# Mutating a nanobody against a GNAT family acetyltransferase

The starting design is a 116-residue nanobody with no reliably predicted position on its target, a GNAT family acetyltransferase from Streptomycetaceae. All structures and binding outcomes here are computed, not measured.

Target sequence: MTRVVVERWQVLRTVRLRALADSPGAFGATWQGEQRQPEAFWRARAEQGCWFLAHDGGGHPVGVVAAVAAPSGEPAERQLDAMWVEPRWRGRGVGEALAGAVLAWAAEQGADRVSLTVVDGNDAARGLYLRLGFRPTGEREPRPRDPGRWRERMRVGLAGPGSGLAGARGR

Starting design: QVQLQESGGGLVQPGGSLRLSCAASGDTSLYYSMGWYRQSPGKQRELVATIKDDGSPSHVYSVKGRFTISRENAKNAWYLQMNSLKPEDTGVYYCHAESELSPSSWGQGTQVTVSS

Predicted structure:
Amino acid sequence: MTRVVVERWQVLRTVRLRALADSPGAFGATWQGEQRQPEAFWRARAEQGCWFLAHDGGGHPVGVVAAVAAPSGEPAERQLDAMWVEPRWRGRGVGEALAGAVLAWAAEQGADRVSLTVVDGNDAARGLYLRLGFRPTGEREPRPRDPGRWRERMRVGLAGPGSGLAGARGR
Amino acid sequence: QVQLQESGGGLVQPGGSLRLSCAASGDTSLYYSMGWYRQSPGKQRELVATIKDDGSPSHVYSVKGRFTISRENAKNAWYLQMNSLKPEDTGVYYCHAESELSPSSWGQGTQVTVSS
Repeated sequence: MTRVVVERWQVLRTVRLRALADSPGAFGATWQGEQRQPEAFWRARAEQGCWFLAHDGGGHPVGVVAAVAAPSGEPAERQLDAMWVEPRWRGRGVGEALAGAVLAWAAEQGADRVSLTVVDGNDAARGLYLRLGFRPTGEREPRPRDPGRWRERMRVGLAGPGSGLAGARGR
Repeated sequence: QVQLQESGGGLVQPGGSLRLSCAASGDTSLYYSMGWYRQSPGKQRELVATIKDDGSPSHVYSVKGRFTISRENAKNAWYLQMNSLKPEDTGVYYCHAESELSPSSWGQGTQVTVSS
């Protein structure tokens, strides 16, 4: 796992565009909308959250995730967002490792919980998050861009602040 | 960071038309969807129409064929053309911008009243 610093915005752009091309239904943004964006956009994106990359044995990015402020604004909560794993690397623990990096980082920031949303029908992602101890909150909403599709909020509690290994543990 | 201002609301008779405008100040490039919501008295705010970062519009069933969302990138603005207005379209219309990684931004609202 590596964190993306803003100077490496081009690596973020490359992996993000692959994610949008591969899984257009999993994201709000589109490949067409992002591929034309200038350097300033990508530097801003890299600063907006804490990004983690997974690499193969040759150092090529094969997965990405972001940790961001929760919509609630509560400092004790962080949100996992923008998760993607290269198709040929799925089912090999990459998603778990990426989510684990987010949970560890959130715990070190003093958060006591991490939330996310999963679009209905994405059973693979939902299963991944259930295995990591995330549970549905009961909150569901239609997607504003596609109101015929719904998303479900899930949450996991973290061990106390400063553990660094609080991730994956459920409450 | 993005500030939104609506205009174009007003009083109109059934069957009439209005054009709502939303002007954004600030950088909208991080927002993947712009749109319009409305709130009738005593009801919750509901989606009306959206336009995505690739220009694709979407309208809810109750306004499809009567309302058209559009975007003018050069002016950092988007619009809702409302035709064949009905009394049930009465409410406060809010423009909205959504980002994948940031909180949504909302305008302050503009009143639309459809009355005979």

Numbering runs sequentially along each chain rather than by an antibody scheme. Each design mutates the incumbent, the best binder so far, and is compared with it.

## 1. Ser58Gly

Binder Ser58 lies in CDR2, with no assignable contacts while the pose is uncertain. Following Ser58Gly, the complex shows impaired predicted binding. The pose remains unsettled. Glycine may make this stretch too flexible, but there are no contacts to confirm that. The starting design remains the incumbent.

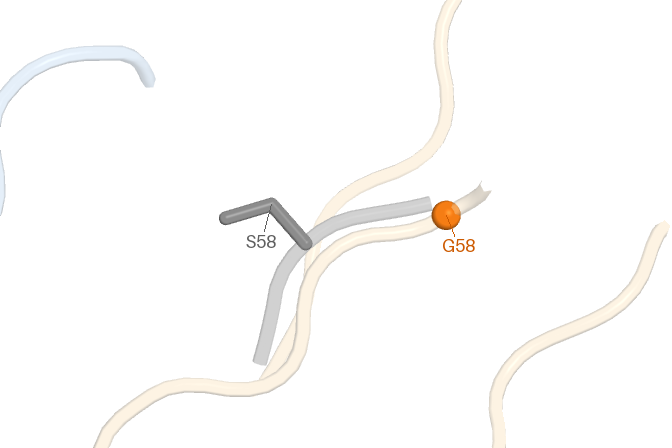
Ser58Gly, with the old binder laid onto the new pose, the old residue gray and the new one orange; target residues, blue in close-ups, are too distant to be drawn here. Throughout, dashed lines are the polar contacts of just the one model drawn; some don't hold up in repeat predictions, and the text doesn't count them.

## 2. Leu101Thr

Binder Leu101, in CDR3, has no defined partners, and threonine makes it smaller and more polar. Under Leu101Thr, computed affinity for the target goes down. No dependable pose emerges, so the loss of hydrophobic surface is only a possible cause. Leucine stays.

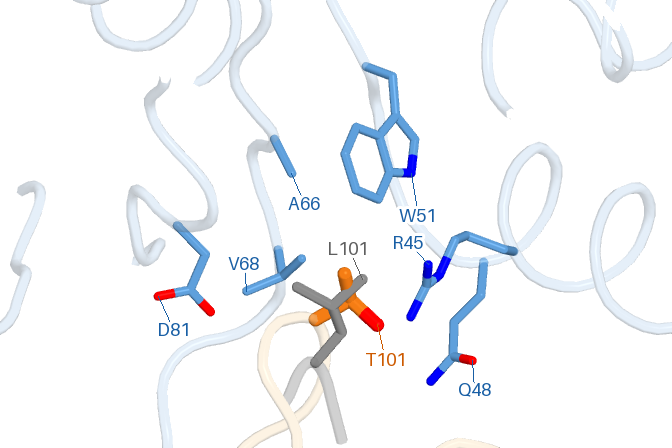
Leu101Thr with target Arg45, Gln48, Trp51, Ala66, Val68 and Asp81.

## 3. Leu101Phe

The same leucine, its contacts still unknown, becomes a larger, aromatic residue. Provided Leu101Phe is present, the binder's hold on the target is expected to loosen. The placement is again uncertain. Phenylalanine is also hydrophobic, which suggests that size or shape matters here too. The mutation is dropped.

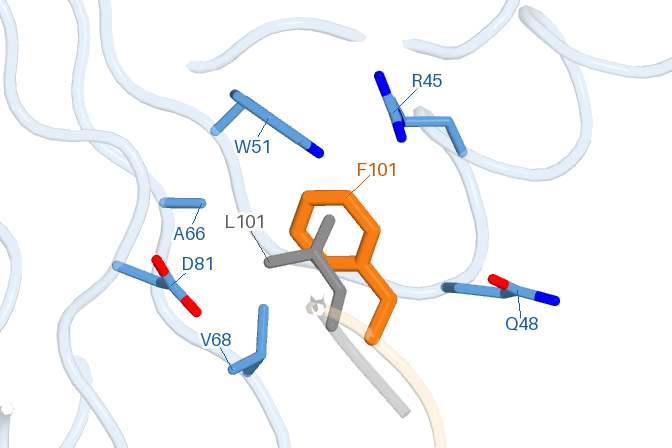
Leu101Phe with target Arg45, Gln48, Trp51, Ala66, Val68 and Asp81.

## 4. Tyr32Thr

Binder Tyr32, in CDR1 and also without assigned contacts, trades its ring for a short polar side chain. Grafting Tyr32Thr onto the incumbent loosens its modelled grip on the target. Threonine may offer too little nonpolar surface, although without a settled pose this is conjecture. Tyrosine is retained.

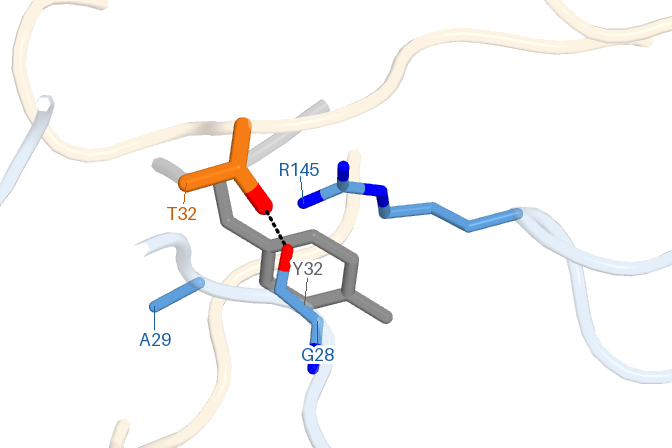
Tyr32Thr beside target Gly28, Ala29 and Arg145.

## 5. Leu101Val

Valine shortens binder Leu101, still unplaced on the target, while keeping it aliphatic. In the Leu101Val variant, the predicted hold is weaker. The pose stays unresolved. With threonine, phenylalanine and valine all falling short, leucine's combination of reach, shape and hydrophobicity seems to suit the position. The incumbent is unchanged.

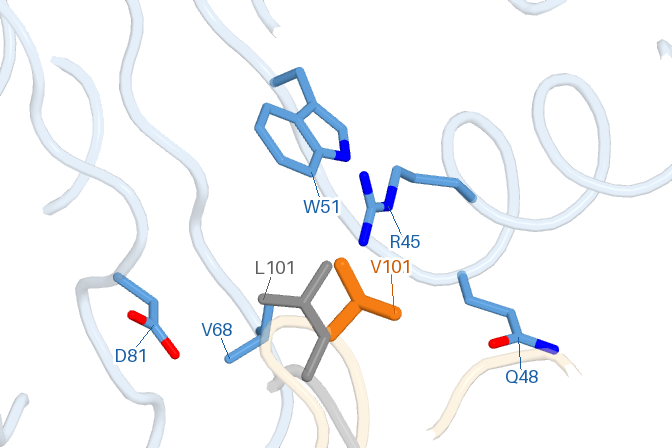
Leu101Val with target Arg45, Gln48, Trp51, Val68 and Asp81.

## 6. Gly55Asp

Binder Gly55, in CDR2, has no side chain and no established partner; aspartate adds a short acidic group. Following Gly55Asp, the complex shows greatly improved predicted binding.

The binder now adopts a well-defined pose, in which Asp55 forms a salt bridge with target Arg36. This charge pair probably helps anchor the loop, and replacing glycine may also restrain its backbone. The design becomes the incumbent.

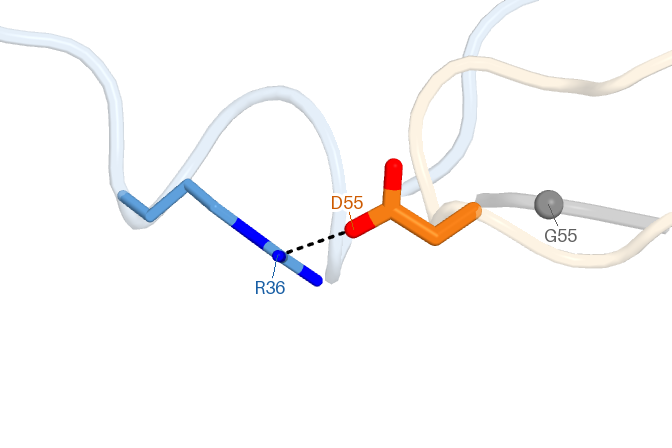
Gly55Asp beside target Arg36.

## 7. Lys52Arg

Binder Lys52, in CDR2, only grazes target Gly28, Thr30 and Arg145. Arginine keeps its positive charge. Under Lys52Arg, computed affinity goes up.

Arg52 hydrogen-bonds to the backbone of target Gly28 and lies against target Arg145, which binder Tyr32 now contacts too. Two positive charges end up close together, but arginine's flat guanidinium group can both stack and donate hydrogen bonds, and these gains plausibly outweigh the repulsion. Lys52Arg is carried forward with Gly55Asp.

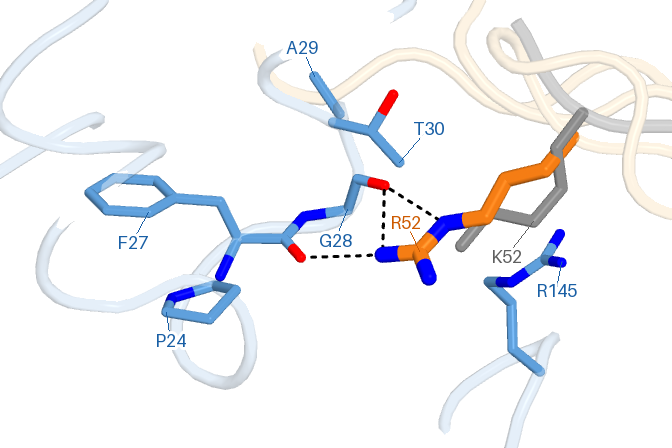
Lys52Arg with target Pro24, Phe27, Gly28, Ala29, Thr30 and Arg145.

## 8. Ser58Lys

In the incumbent's pose, CDR2 Ser58 makes no consistent contact with the target. Lysine adds length and a positive charge. Provided Ser58Lys is present, the binder's grip is expected to stay about the same.

Lys58 hydrogen-bonds to the backbone of target Arg145, and binder framework residue Leu47 meets target Pro147. However, binder Tyr32 loses its contact with Arg145, so gains and losses may cancel. Serine stays.

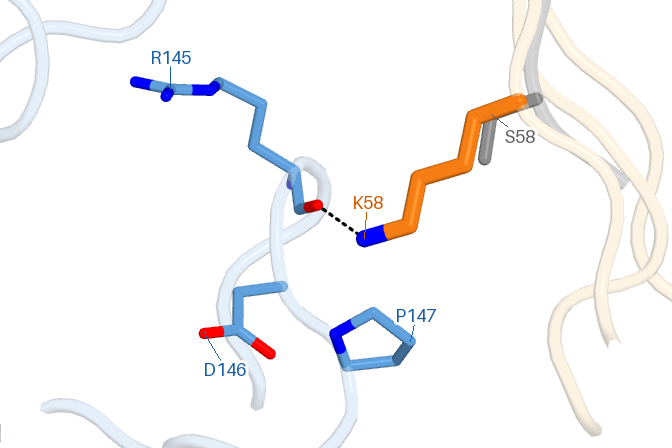
Ser58Lys beside target Arg145, Asp146 and Pro147.

## 9. Ser29Ala

Binder Ser29, in CDR1, lightly brushes target Gln37 and Phe41. Alanine removes just its hydroxyl. Grafting Ser29Ala onto the incumbent greatly loosens its predicted grip.

Ala29 has no lasting target contact, and the interface shifts elsewhere. Binder Glu100 settles against target Arg16 and binder Pro103 against target Pro71, while binder Tyr32 leaves target Arg145. Binder Arg71 also approaches target Arg36, putting a like charge near the salt-bridge partner of Asp55. The hydroxyl may help hold CDR1 in a shape that seats the whole binder. The mutation is discarded.

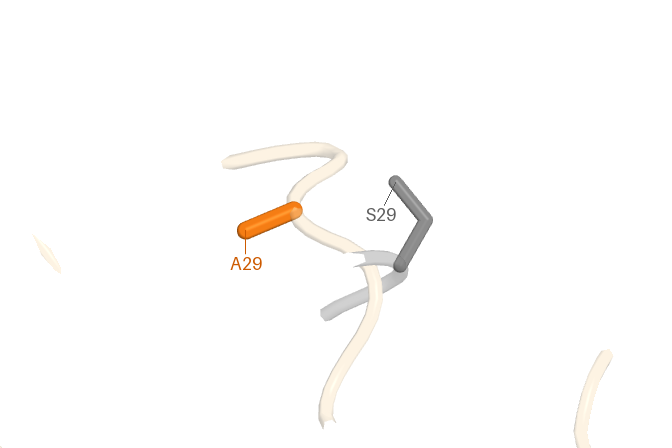
Ser29Ala, with the old binder laid onto the new pose and no target residue near enough to draw.

## 10. Ser102Gly

Binder Ser102, in CDR3, hydrogen-bonds to target Gln48. Glycine removes its side chain. In the Ser102Gly variant, the modelled hold on the target is stronger.

Gly102 loses the hydrogen bond and only skims Gln48, so the contacts do not explain the gain. One possibility is that glycine permits a backbone turn that better accommodates neighbouring Glu100 and Leu101. Ser102Gly joins Gly55Asp and Lys52Arg in the incumbent.

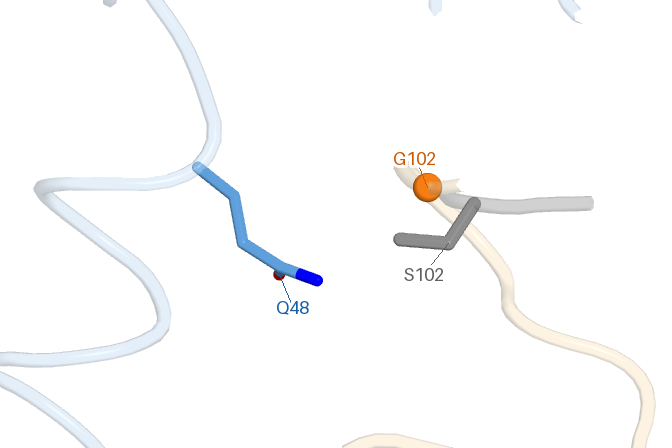
Ser102Gly beside target Gln48.

## 11. Ser58Lys

Lysine at binder position 58 now comes on the Gly102 background, where Ser58 makes glancing contact with target Arg145. Following Ser58Lys, the complex shows essentially unchanged predicted binding.

Lys58 rests against target Arg145, hydrogen-bonds to its backbone and forms a salt bridge with target Asp146. Binder Glu100 also gains packing against target Gly28. The cost of desolvating and immobilizing a flexible lysine may offset these interactions. The incumbent keeps Ser58.

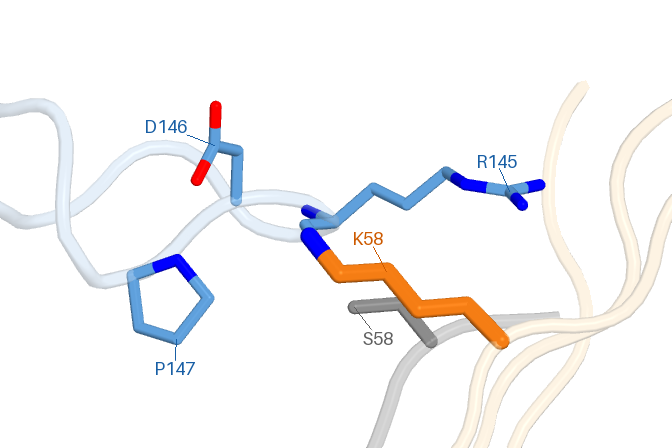
Ser58Lys with target Arg145, Asp146 and Pro147.

## 12. Leu30Phe

Binder Leu30, in CDR1, nestles against Phe41, Ala44, Arg45 and Gln48 along a target helix. Phenylalanine is bulkier and more rigid. Under Leu30Phe, computed affinity goes down.

Phe30 still meets Phe41, Ala44 and Arg45 but loses Gln48, and binder Glu100 loses its hydrogen bond to the backbone of target Gly28. The ring probably fits this helical face less well, displacing the binder enough to disturb CDR3. Leucine is kept.

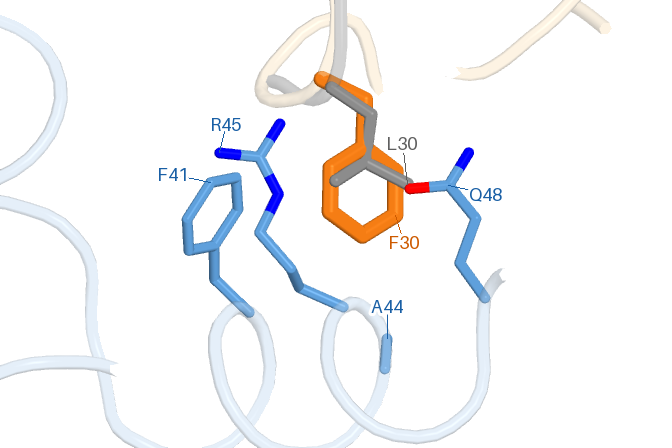
Leu30Phe with target Phe41, Ala44, Arg45 and Gln48.

## 13. Asp53Arg

Binder Asp53, in CDR2, sits against target Ala29, Thr30 and Gly33. It hydrogen-bonds to the side chain and backbone of Thr30, and its own backbone bonds to target Arg36. Arginine adds length and reverses the charge. Provided Asp53Arg is present, the binder's hold is expected to loosen sharply.

The binder can no longer be placed reliably. Arginine likely cannot replace the compact carboxylate as a hydrogen-bond acceptor, and it may be repelled by target Arg36. Aspartate stays.

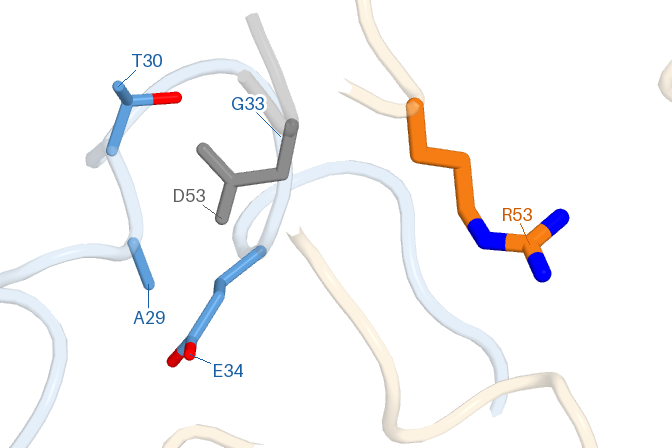
Asp53Arg with target Ala29, Thr30, Gly33 and Glu34.

## 14. Ser56Ala

Binder Ser56, in CDR2, has no persistent contact with the target. Grafting Ser56Ala onto the incumbent greatly loosens its modelled grip.

Ala56 does not engage the target either. Elsewhere, binder Leu30 loses target Gln48, and binder Glu100 gains packing against target Ala29. These modest shifts hardly explain so large a drop. The serine hydroxyl may support the turn that presents Asp53 and Asp55. The mutation is not carried forward.

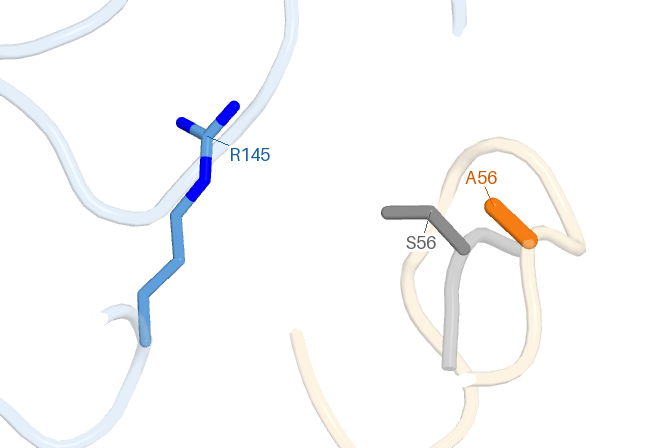
Ser56Ala with target Arg145.

## 15. Tyr32Val

In the incumbent, CDR1 Tyr32 lies over target Gly28 and Ala29. Valine replaces the ring with a small nonpolar branch. In the Tyr32Val variant, the predicted hold is about the same.

Val32 covers the same residues, suggesting that modest nonpolar contact suffices here. That would fit the poorer result with threonine, which is similar in shape but polar, though threonine was tried on a different background with an uncertain pose. The incumbent retains tyrosine.

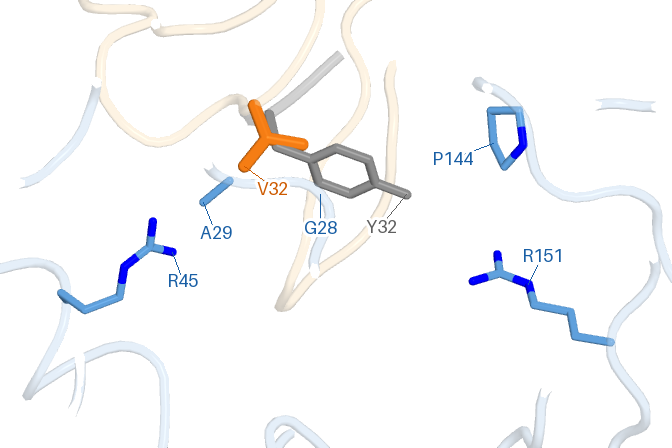
Tyr32Val with target Gly28, Ala29, Arg45, Pro144 and Arg151.

## 16. Leu101Lys

Binder Leu101 now has a defined place among target Gln48, Trp51, Val68 and Asp81. Lysine gives this CDR3 position a charged tip. Following Leu101Lys, the complex shows severely impaired predicted binding.

The pose becomes uncertain. Burying a charge beside Trp51 and Val68 probably costs more than nearby Asp81 could repay. Together with the earlier substitutions, this points to a partly hydrophobic site suited to leucine's shape. Leucine remains.

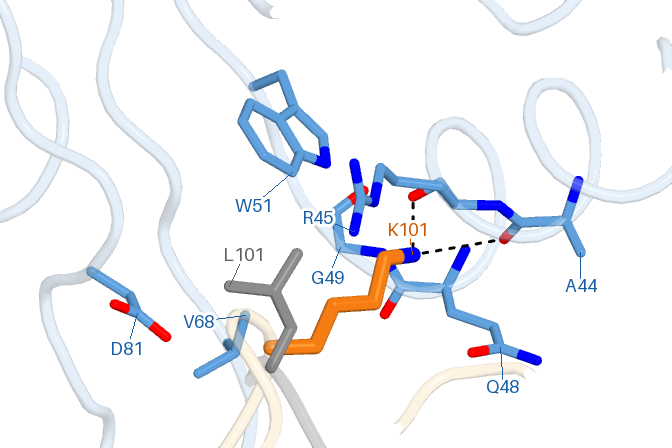
Leu101Lys with target Ala44, Arg45, Gln48, Gly49, Trp51, Val68 and Asp81.

## 17. Asp55Glu

Binder Asp55 forms the CDR2 salt bridge with target Arg36. Glutamate carries the same charge one methylene farther out. Under Asp55Glu, computed affinity goes down.

Glu55 makes only marginal contact with Arg36, and the salt bridge is lost. The longer side chain apparently misplaces the carboxylate, so geometry seems to matter along with charge. Aspartate is retained.

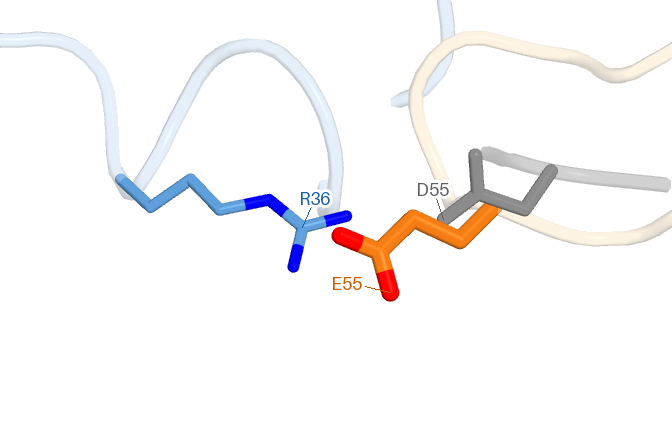
Asp55Glu beside target Arg36.

## The resulting design

The best design carries Lys52Arg, Gly55Asp and Ser102Gly. It is predicted to bind far better than the starting design, and its interface is modelled with confidence.

Final sequence: QVQLQESGGGLVQPGGSLRLSCAASGDTSLYYSMGWYRQSPGKQRELVATIRDDDSPSHVYSVKGRFTISRENAKNAWYLQMNSLKPEDTGVYYCHAESELGPSSWGQGTQVTVSS

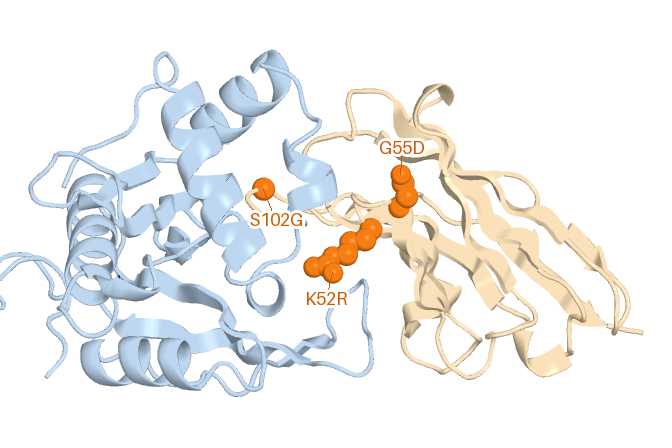
The whole final complex, with the target pale blue, the binder pale orange and the side chains that differ from the start as orange spheres.

## What this target wants from a binder

In CDR2, the predictions favor precisely placed polar groups. Short acidic side chains suit binder positions 53 and 55, where Asp53 hydrogen-bonds to target Thr30 and Asp55 pairs with target Arg36. Arginine at 52 reaches the backbone of target Gly28 and lies along target Arg145.

In the other loops, they favor leucine at binder position 30, against the target helix from Phe41 to Gln48, and at 101, beside target Trp51 and Val68, followed by glycine at 102. Either tyrosine or valine serves at 32. Binder Glu100 adds a salt bridge with target Arg16 and bonds to the backbone of target Gly28 and Ala29, despite lying near target Glu34 and Asp81. Binder Leu47, Asp54 and Glu98 meet target Pro147, Thr30 and Pro144, respectively. These three positions and Glu100 were never mutated, so their preferences are untested.

The predictions argue against arginine at binder position 53, a longer acid at 55, phenylalanine at 30, and smaller, aromatic or positively charged replacements at 101. They also favor keeping binder Ser29 and Ser56, where alanine is very costly despite limited or no direct contact. At 58, glycine weakens predicted binding, while lysine adds contacts without improving it.